# Fitting a minibinder to a helix-turn-helix regulator

The surface this binder covers is a stretch of helices and a connecting loop, with tryptophans set among aliphatic and polar side chains. It belongs to a helix-turn-helix transcriptional regulator from Hyphomicrobiales, and the 71-residue binder lays two helices across it.

Target sequence: MTPFGERVRQLRRERGLLLKDMAAHLGVSSAYLSALERGERGKPTWALIQGVLQYFNIIWDEADALARLADISDPRVRIDTAGTDPRATLLANRLAREIKALSEADLEKILAILDNAQEKGRRGPDSGAAAQEADRESSPRP

Starting binder: SLLRYKGLSKEEKFEESLSNFINNMAYANLTFMKMVREGKAGEQEIKDFLMVLRKRYEYYMKDREEILREQ

Here is the predicted structure of the unmutated complex.
């Protein structure tokens, strides 16, 4: 199941819409749409996404949210770490080699770390004592 | 289709349908141009864009006809 496919199925079911009618509107087979909803198809094309958005009458911010789900439903991701912290490059390369061996539990822990880091970025400097100057890369002091 | 206009007068349904068409066209244009700037729009993607525009018009005209059929 992909995030995009799950959301499309949810939107269709919430509106009481039949899969066959939606497939006809989109110009695809019912089999294709069913497989798309189950996450058995690759990343949807721009044209398919536009058809889905029009069918549900979703535009602007909500449309961007759905399109972003399609972006994270692509199993082939490229991570460009050029010009970033060397640890980002190490992490990206290890992840590429090791991701298929990670358990569901480990994947969930990694996602939780990313979610938490995003929240801390929004909290501001109320933990300023822990965020003291730490440019230790240029200062090899004990 | 007409359920999406629940509670609107016939005149309000025409206005809402046209607004949806205009907004859907504007969004499609903006997102396609982003794809072009990112170098992701070859011949097939241009054909897809033209098909999307055509489908938007056809949907709008069908929607308009359904509203006209209301008493």
């Amino acid at each position: 199941m992909t995030p995009f496919g799950e959301r499309v199925r949810q939107l269709r079911r919430e509106r009481g819409l039949l899969l066959k009618d939606m497939a006809a509107h989109l110009g695809v087979s019912s089999a294709y749409l069913s497989a798309l909803e189950r996450g058995e198809r690759g990343k949807p094309t721009w044209a398919l996404i536009q058809g889905v958005l029009q069918y549900f009458n979703i535009i602007w911010d909500e449309a961007d949210a759905l399109a972003r789900l399609a972006d994270i439903s692509d199993p082939r991701v490229r991570i460009d770490t050029a010009g970033t912290d060397p640890r980002a490059t190490l992490l990206a390369n290890r992840l590429a080699r090791e991701i298929k061996a990670l358990s569901e539990a480990d994947l969930e822990k990694i996602l939780a770390i990313l979610d938490n880091a995003q929240e801390k970025g929004r909290r501001g400097p109320d933990s300023g004592a822990a965020a003291q100057e730490a440019d230790r890369e240029s200062s090899p002091r004990p | 289709s007409l359920l999406r206009y629940k509670g609107l007068s016939k005149e309000e349904k025409f206005e809402e349908s046209l607004s949806n068409f205009i907004n859907n066209m504007a969004y499609a244009n903006l997102t396609f141009m982003k794809m072009v700037r990112e170098g992701k729009a070859g011949e097939q993607e241009i054909k897809d864009f033209l098909m999307v525009l055509r489908k938007r018009y056809e949907y709008y005209m069908k929607d308009r006809e359904e509203i006209l059929r209301e008493q």

All structures and binding outcomes here are computed predictions, with no measurements behind them. Each mutant makes one replacement in the binder and is compared with the best design so far.

## Helix 1 and the target's tryptophans

Binder Y27 rests against target L53, W60 and A63 and hydrogen-bonds to target D64. How does Y27->P fare against the starting design?

Result: It is predicted to fare worse. No reliable bound arrangement emerges. Proline removes both ring and hydroxyl, and probably distorts the helix too.

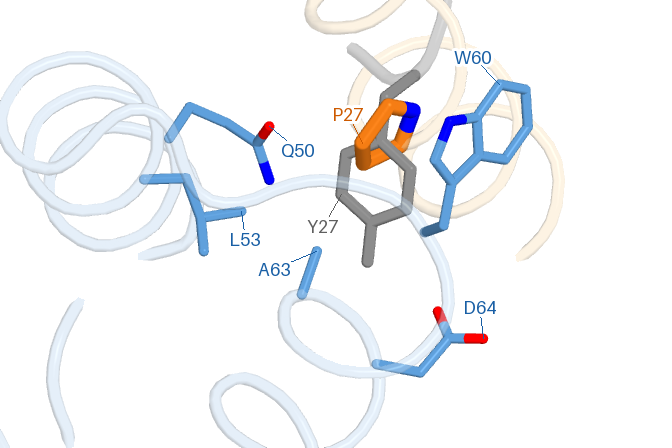
Y27->P near target L53, W60, A63 and D64, with the old side chain gray, the new one orange and target residues blue. Throughout, dashed lines are the polar contacts of just the one model drawn; a bond that most other predictions lack is treated as absent in the text.

Binder A26 touches target W60. Does predicted binding survive A26->N intact?

Result: Yes, intact. N26 makes no lasting contact, but binder N23 now meets target W60 and binder R56 gains a hydrogen bond to target Q50, perhaps compensating. Ties are not carried forward, so alanine stays.

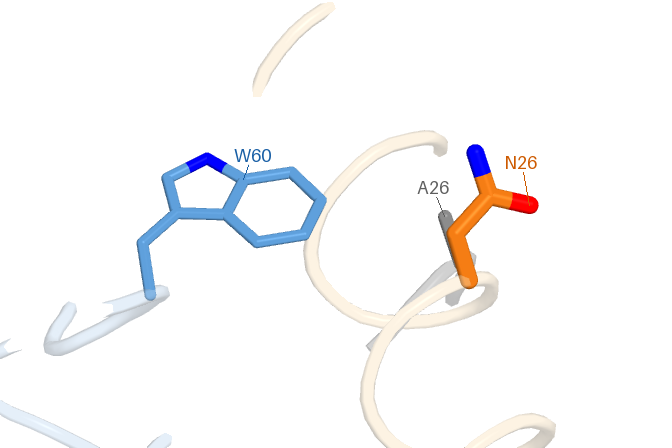
A26->N beside target W60.

Binder A28 sits against target W46. Is the A28->L mutant expected to bind worse?

Result: No, about equally. Leucine keeps that contact and also reaches target Q50. Target I59 trades binder N23 for N24, and binder Y27 loses target L53, so gains and losses may cancel.

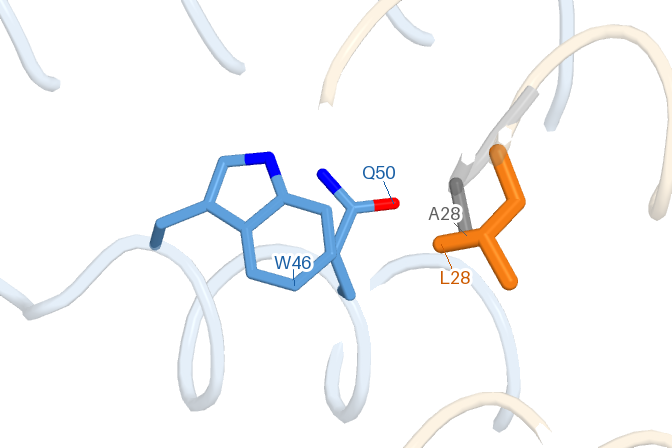
A28->L beside target W46 and Q50.

## The periphery of the interface

R4, in a binder loop, only grazes target N57. Does R4->K help or harm predicted binding?

Result: Neither, really. Lysine finds no steady partner, and binder L30 loses contact with target W60. Keeping the charge at such a marginal position probably changes little.

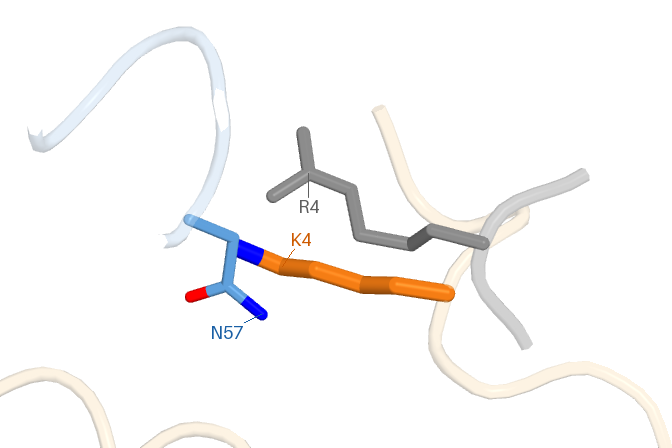
R4->K near target N57.

R54, on binder helix 2, has no stable contact with the target. Does R54->E make a better, worse or equivalent binder?

Result: A better binder, by prediction, and the replacement is carried forward. E54 also stays clear of the target, while binder N20 now leans on target N57. The charge reversal may improve overall electrostatics or helix stability, but the contacts do not settle the cause.

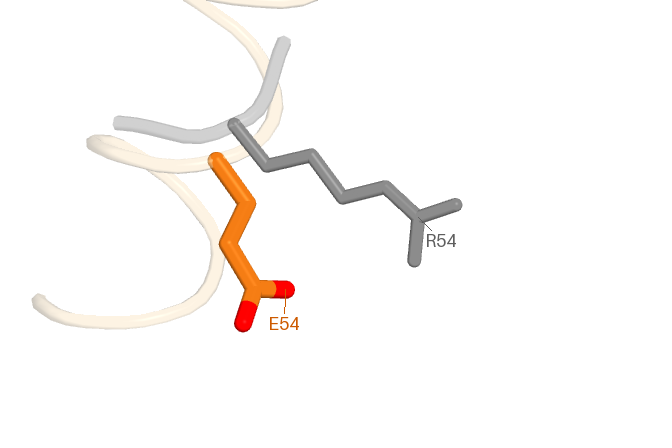
R54->E, with no target residue close enough to draw.

## In and around the target W46 patch

Binder F32, on helix 1, lies against target W46. Is the F32->Y mutant predicted to be the better binder?

Result: No, predicted worse. Tyrosine still meets target W46, while binder Y59 loses a hydrogen bond to the backbone of target H25. The added hydroxyl may be costly in a greasy patch.

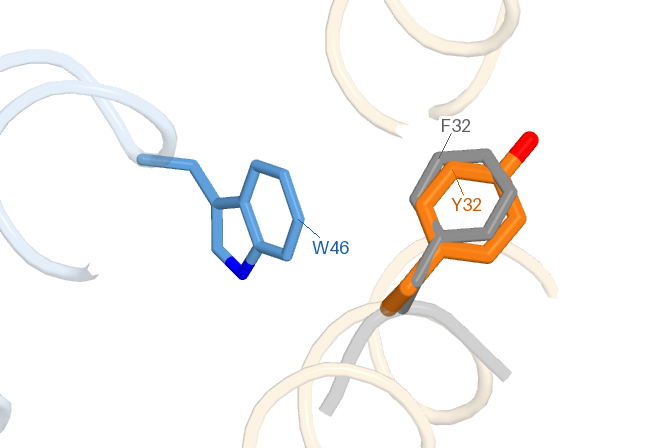
F32->Y beside target W46.

Binder T31, on the same helix, hydrogen-bonds to target W46. How does T31->V compare with the best design so far?

Result: It fares worse in the prediction, which gives no dependable placement on the target. Valine has nearly threonine's shape but a methyl in place of the hydroxyl, which suggests that the hydrogen bond matters.

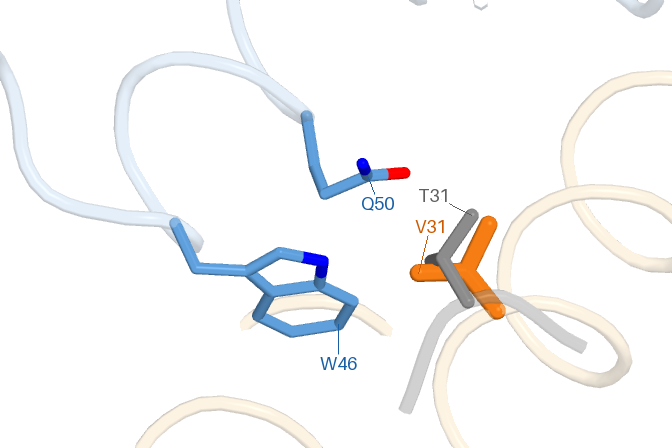
T31->V beside target W46 and Q50.

Farther back along helix 1, binder S19 makes no lasting target contact. Does modelled binding hold up after S19->I?

Result: Yes, it is about unchanged, and serine stays. Binder Y59 gains a hydrogen bond to target H25, but the isoleucine seems too far from the target to contribute.

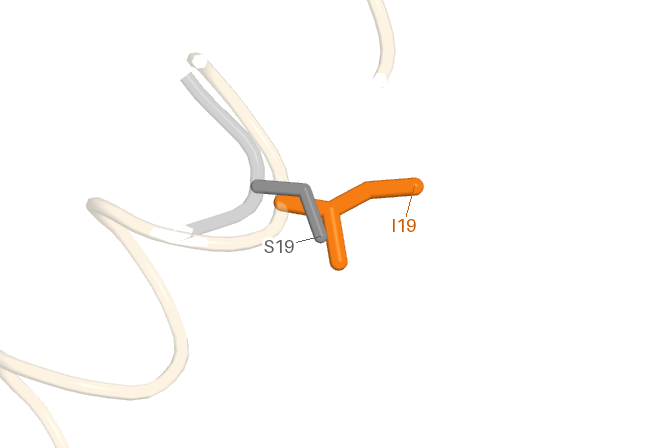
S19->I, with no target residue within drawing range.

Binder V52, on helix 2, nestles among target W46, A47 and Q50. Is V52->M expected to bind worse?

Result: Yes, worse. Of those partners, methionine keeps only W46. Binder N20 loses its hydrogen bond to target N57, though binder R4 gains one to the backbone of target Q54. Compact, branched valine probably fits this space better than a long, flexible chain.

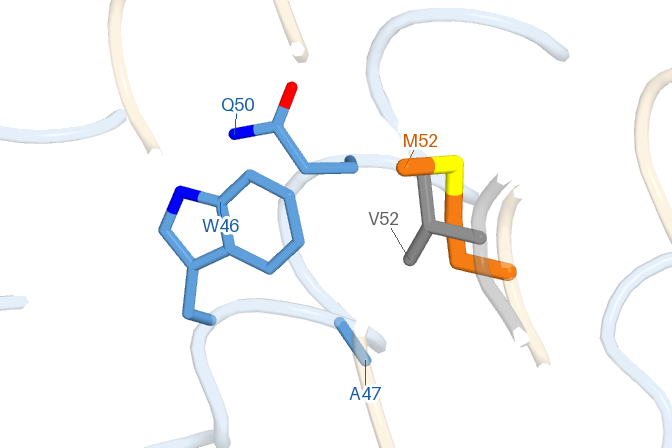
V52->M among target W46, A47 and Q50.

## The target's central helix and adjoining loop

Binder N20, on helix 1, touches target N57 and hydrogen-bonds to it. Does N20->F help or harm?

Result: It harms predicted binding. Phenylalanine still touches target N57 but cannot supply the hydrogen bond. Binder R4 now meets that residue too, and binder R56 gains a hydrogen bond to target Q50, yet these do not make up the difference. A large hydrophobic ring may suit this polar edge poorly.

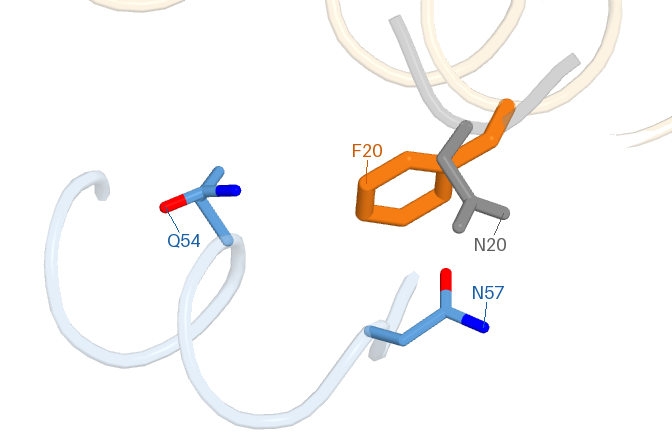
N20->F near target Q54 and N57.

Binder R56, on helix 2, lies along target Q50 and Q54 and hydrogen-bonds to the Q50 backbone. Is R56->Y better, worse or equivalent?

Result: A better binder, as computed, so Y56 joins E54 in the best design so far. Tyrosine preserves the same contacts, possibly at a lower cost in flexibility than arginine. Elsewhere, binder R4 gains a hydrogen bond to the backbone of target Q54, and binder N20 eases away from target N57.

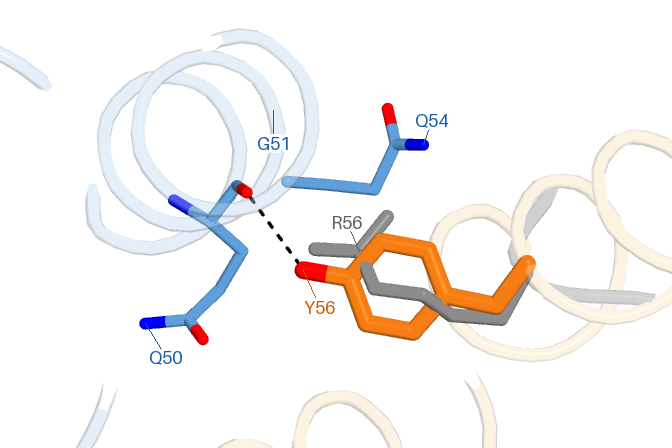
R56->Y beside target Q50, G51 and Q54.

Binder N23, on helix 1, contacts target I59 and W60, with a hydrogen bond to the latter. Is N23->F predicted to bind better?

Result: No, predicted comparable, so asparagine stays. The ring covers target I59, W60 and A63, but the hydrogen bond goes and binder A26 loses target W60. Broader packing may just offset those losses.

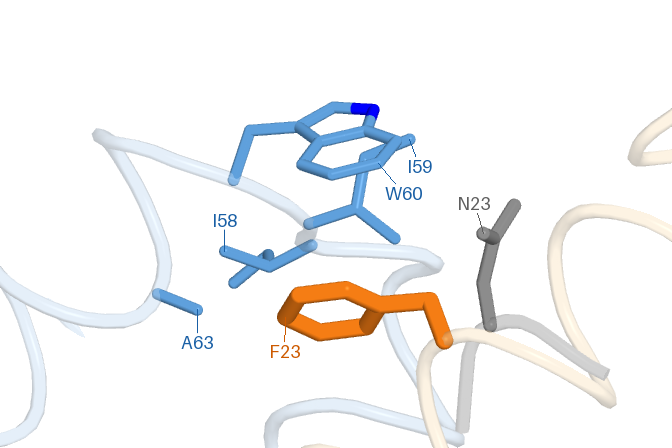
N23->F near target I58, I59, W60 and A63.

Binder D48, on helix 2, rests against target A47. How does D48->F fare?

Result: It is predicted to fare far worse. No trustworthy complex emerges, so the cause is uncertain. The bulky ring may crowd a close approach between helices, and losing the negative charge may also matter.

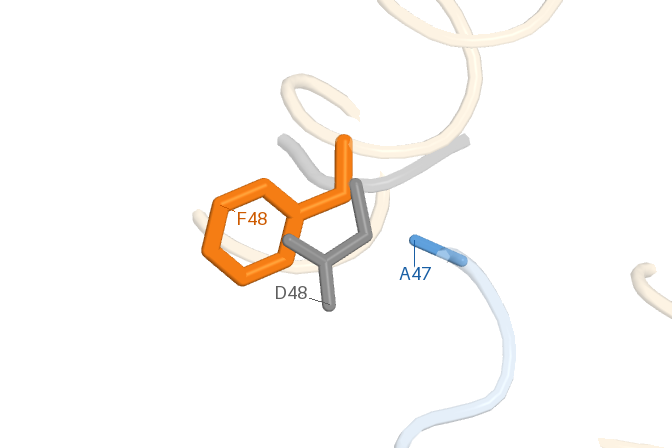
D48->F beside target A47.

## Along binder helix 1

In the best design so far, binder N20 only brushes target N57. Does predicted binding survive N20->E intact?

Result: No, it weakens. Glutamate makes the same faint contact, but hydrogen bonds disappear between binder R4 and the target Q54 backbone and between binder N23 and target W60. Binder Y56 also loses its packing against target Q50. Since phenylalanine fared worse too, this site may prefer a small, neutral, polar residue.

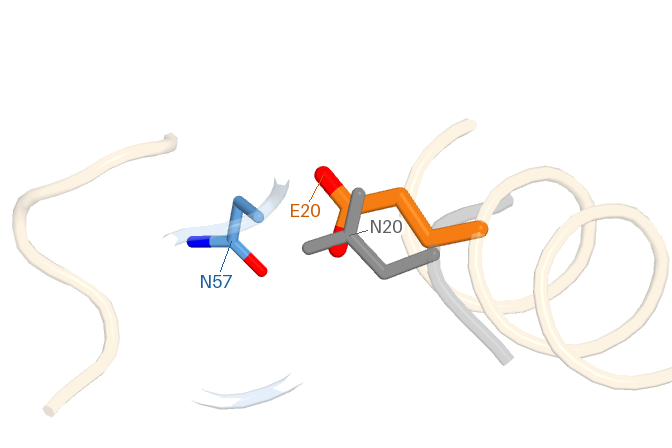
N20->E near target N57.

Binder K13 has no regular partner on the target. Is K13->R expected to bind worse?

Result: No, about equally, and lysine stays. Arginine finds no partner either, and conserving the charge away from the interface probably has little effect.

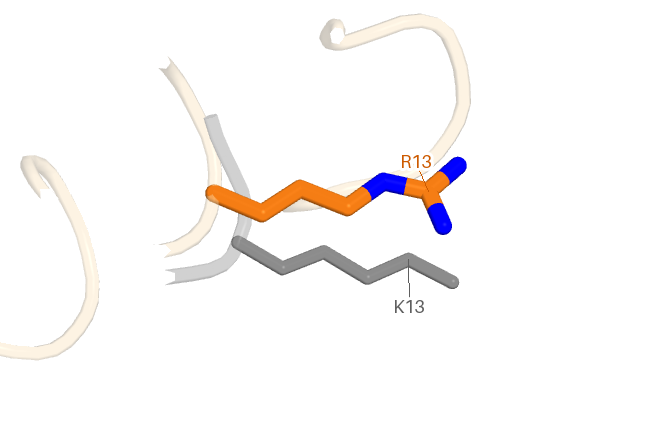
K13->R, with no target residue near enough to show.

Binder M35 presses against target W46. Does M35->F help or harm?

Result: It harms modelled binding. Phenylalanine keeps the contact, while binder N23 loses its hydrogen bond to target W60. Flexible methionine may mould to the tryptophan better than a rigid ring, though the local contacts show no difference.

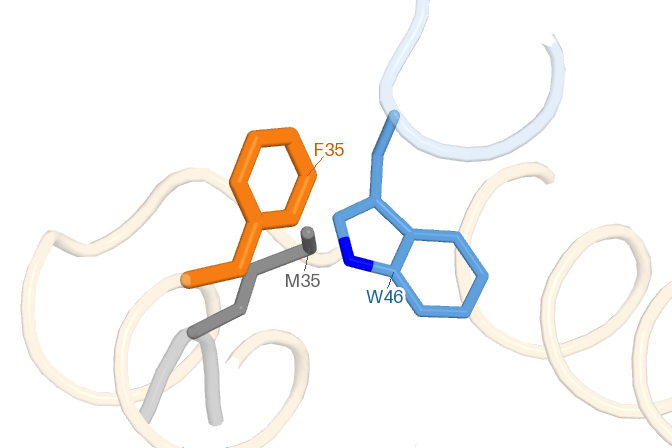
M35->F beside target W46.

Binder N24 sits against target Q54. Does N24->R give a better, worse or equivalent binder?

Result: A better predicted binder, and the replacement is kept. Arginine retains target Q54, reaches target I59 and hydrogen-bonds to the backbone of target I58. Binder Y27 also gains target I59. In exchange, binder N23 loses target I59 and its hydrogen bond to target W60, and binder Y56 no longer packs against target Q50. Arginine's length probably helps by bridging the target's helix and loop.

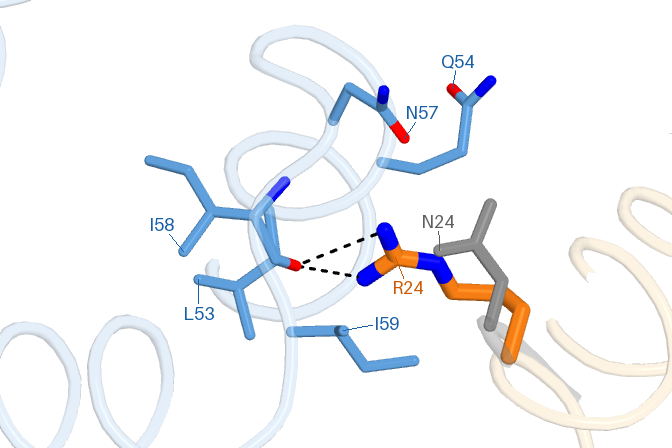
N24->R near target L53, Q54, N57, I58 and I59.

## The whole interface

The best design overall carries R54->E + R56->Y + N24->R. It is predicted to bind far better than the start, with a confidently modelled interface.

Final binder: SLLRYKGLSKEEKFEESLSNFINRMAYANLTFMKMVREGKAGEQEIKDFLMVLEKYYEYYMKDREEILREQ

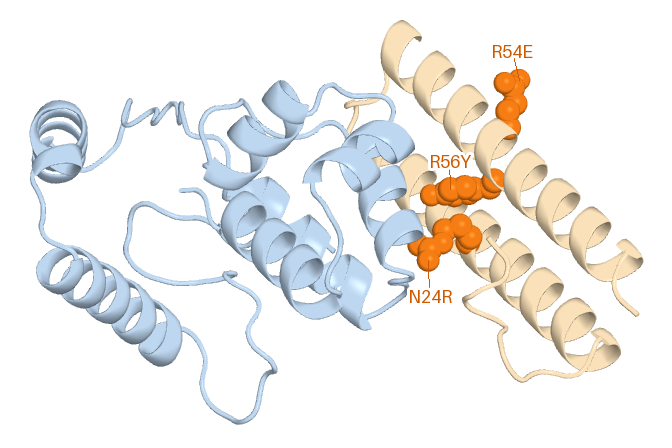
The final complex, with the target pale blue, the binder pale orange and side chains that differ from the start as orange spheres.

Around target W46, the predictions favor a snug hydrophobic cradle of binder A28, F32, M35, F49 and V52, with a hydrogen-bonding hydroxyl at T31. Leucine is tolerated at binder position 28, but valine at 31, tyrosine at 32, phenylalanine at 35 and methionine at 52 all weaken predicted binding.

Around target W60, the modelled interface rests on binder Y27, which combines aromatic packing with hydrogen bonding to target D64, flanked by binder N23 and L30. Between the tryptophans, the predictions favor side chains that both pack and reach the target's backbone: arginine at binder position 24 and tyrosine at 56. Binder Y59 extends the cover to target H25 and Q54. Away from the contact surface, glutamate is preferred to arginine at binder position 54, for reasons that remain unclear.

The predictions argue against proline at binder position 27, phenylalanine or glutamate in place of the small polar N20, and especially a bulky ring in place of D48.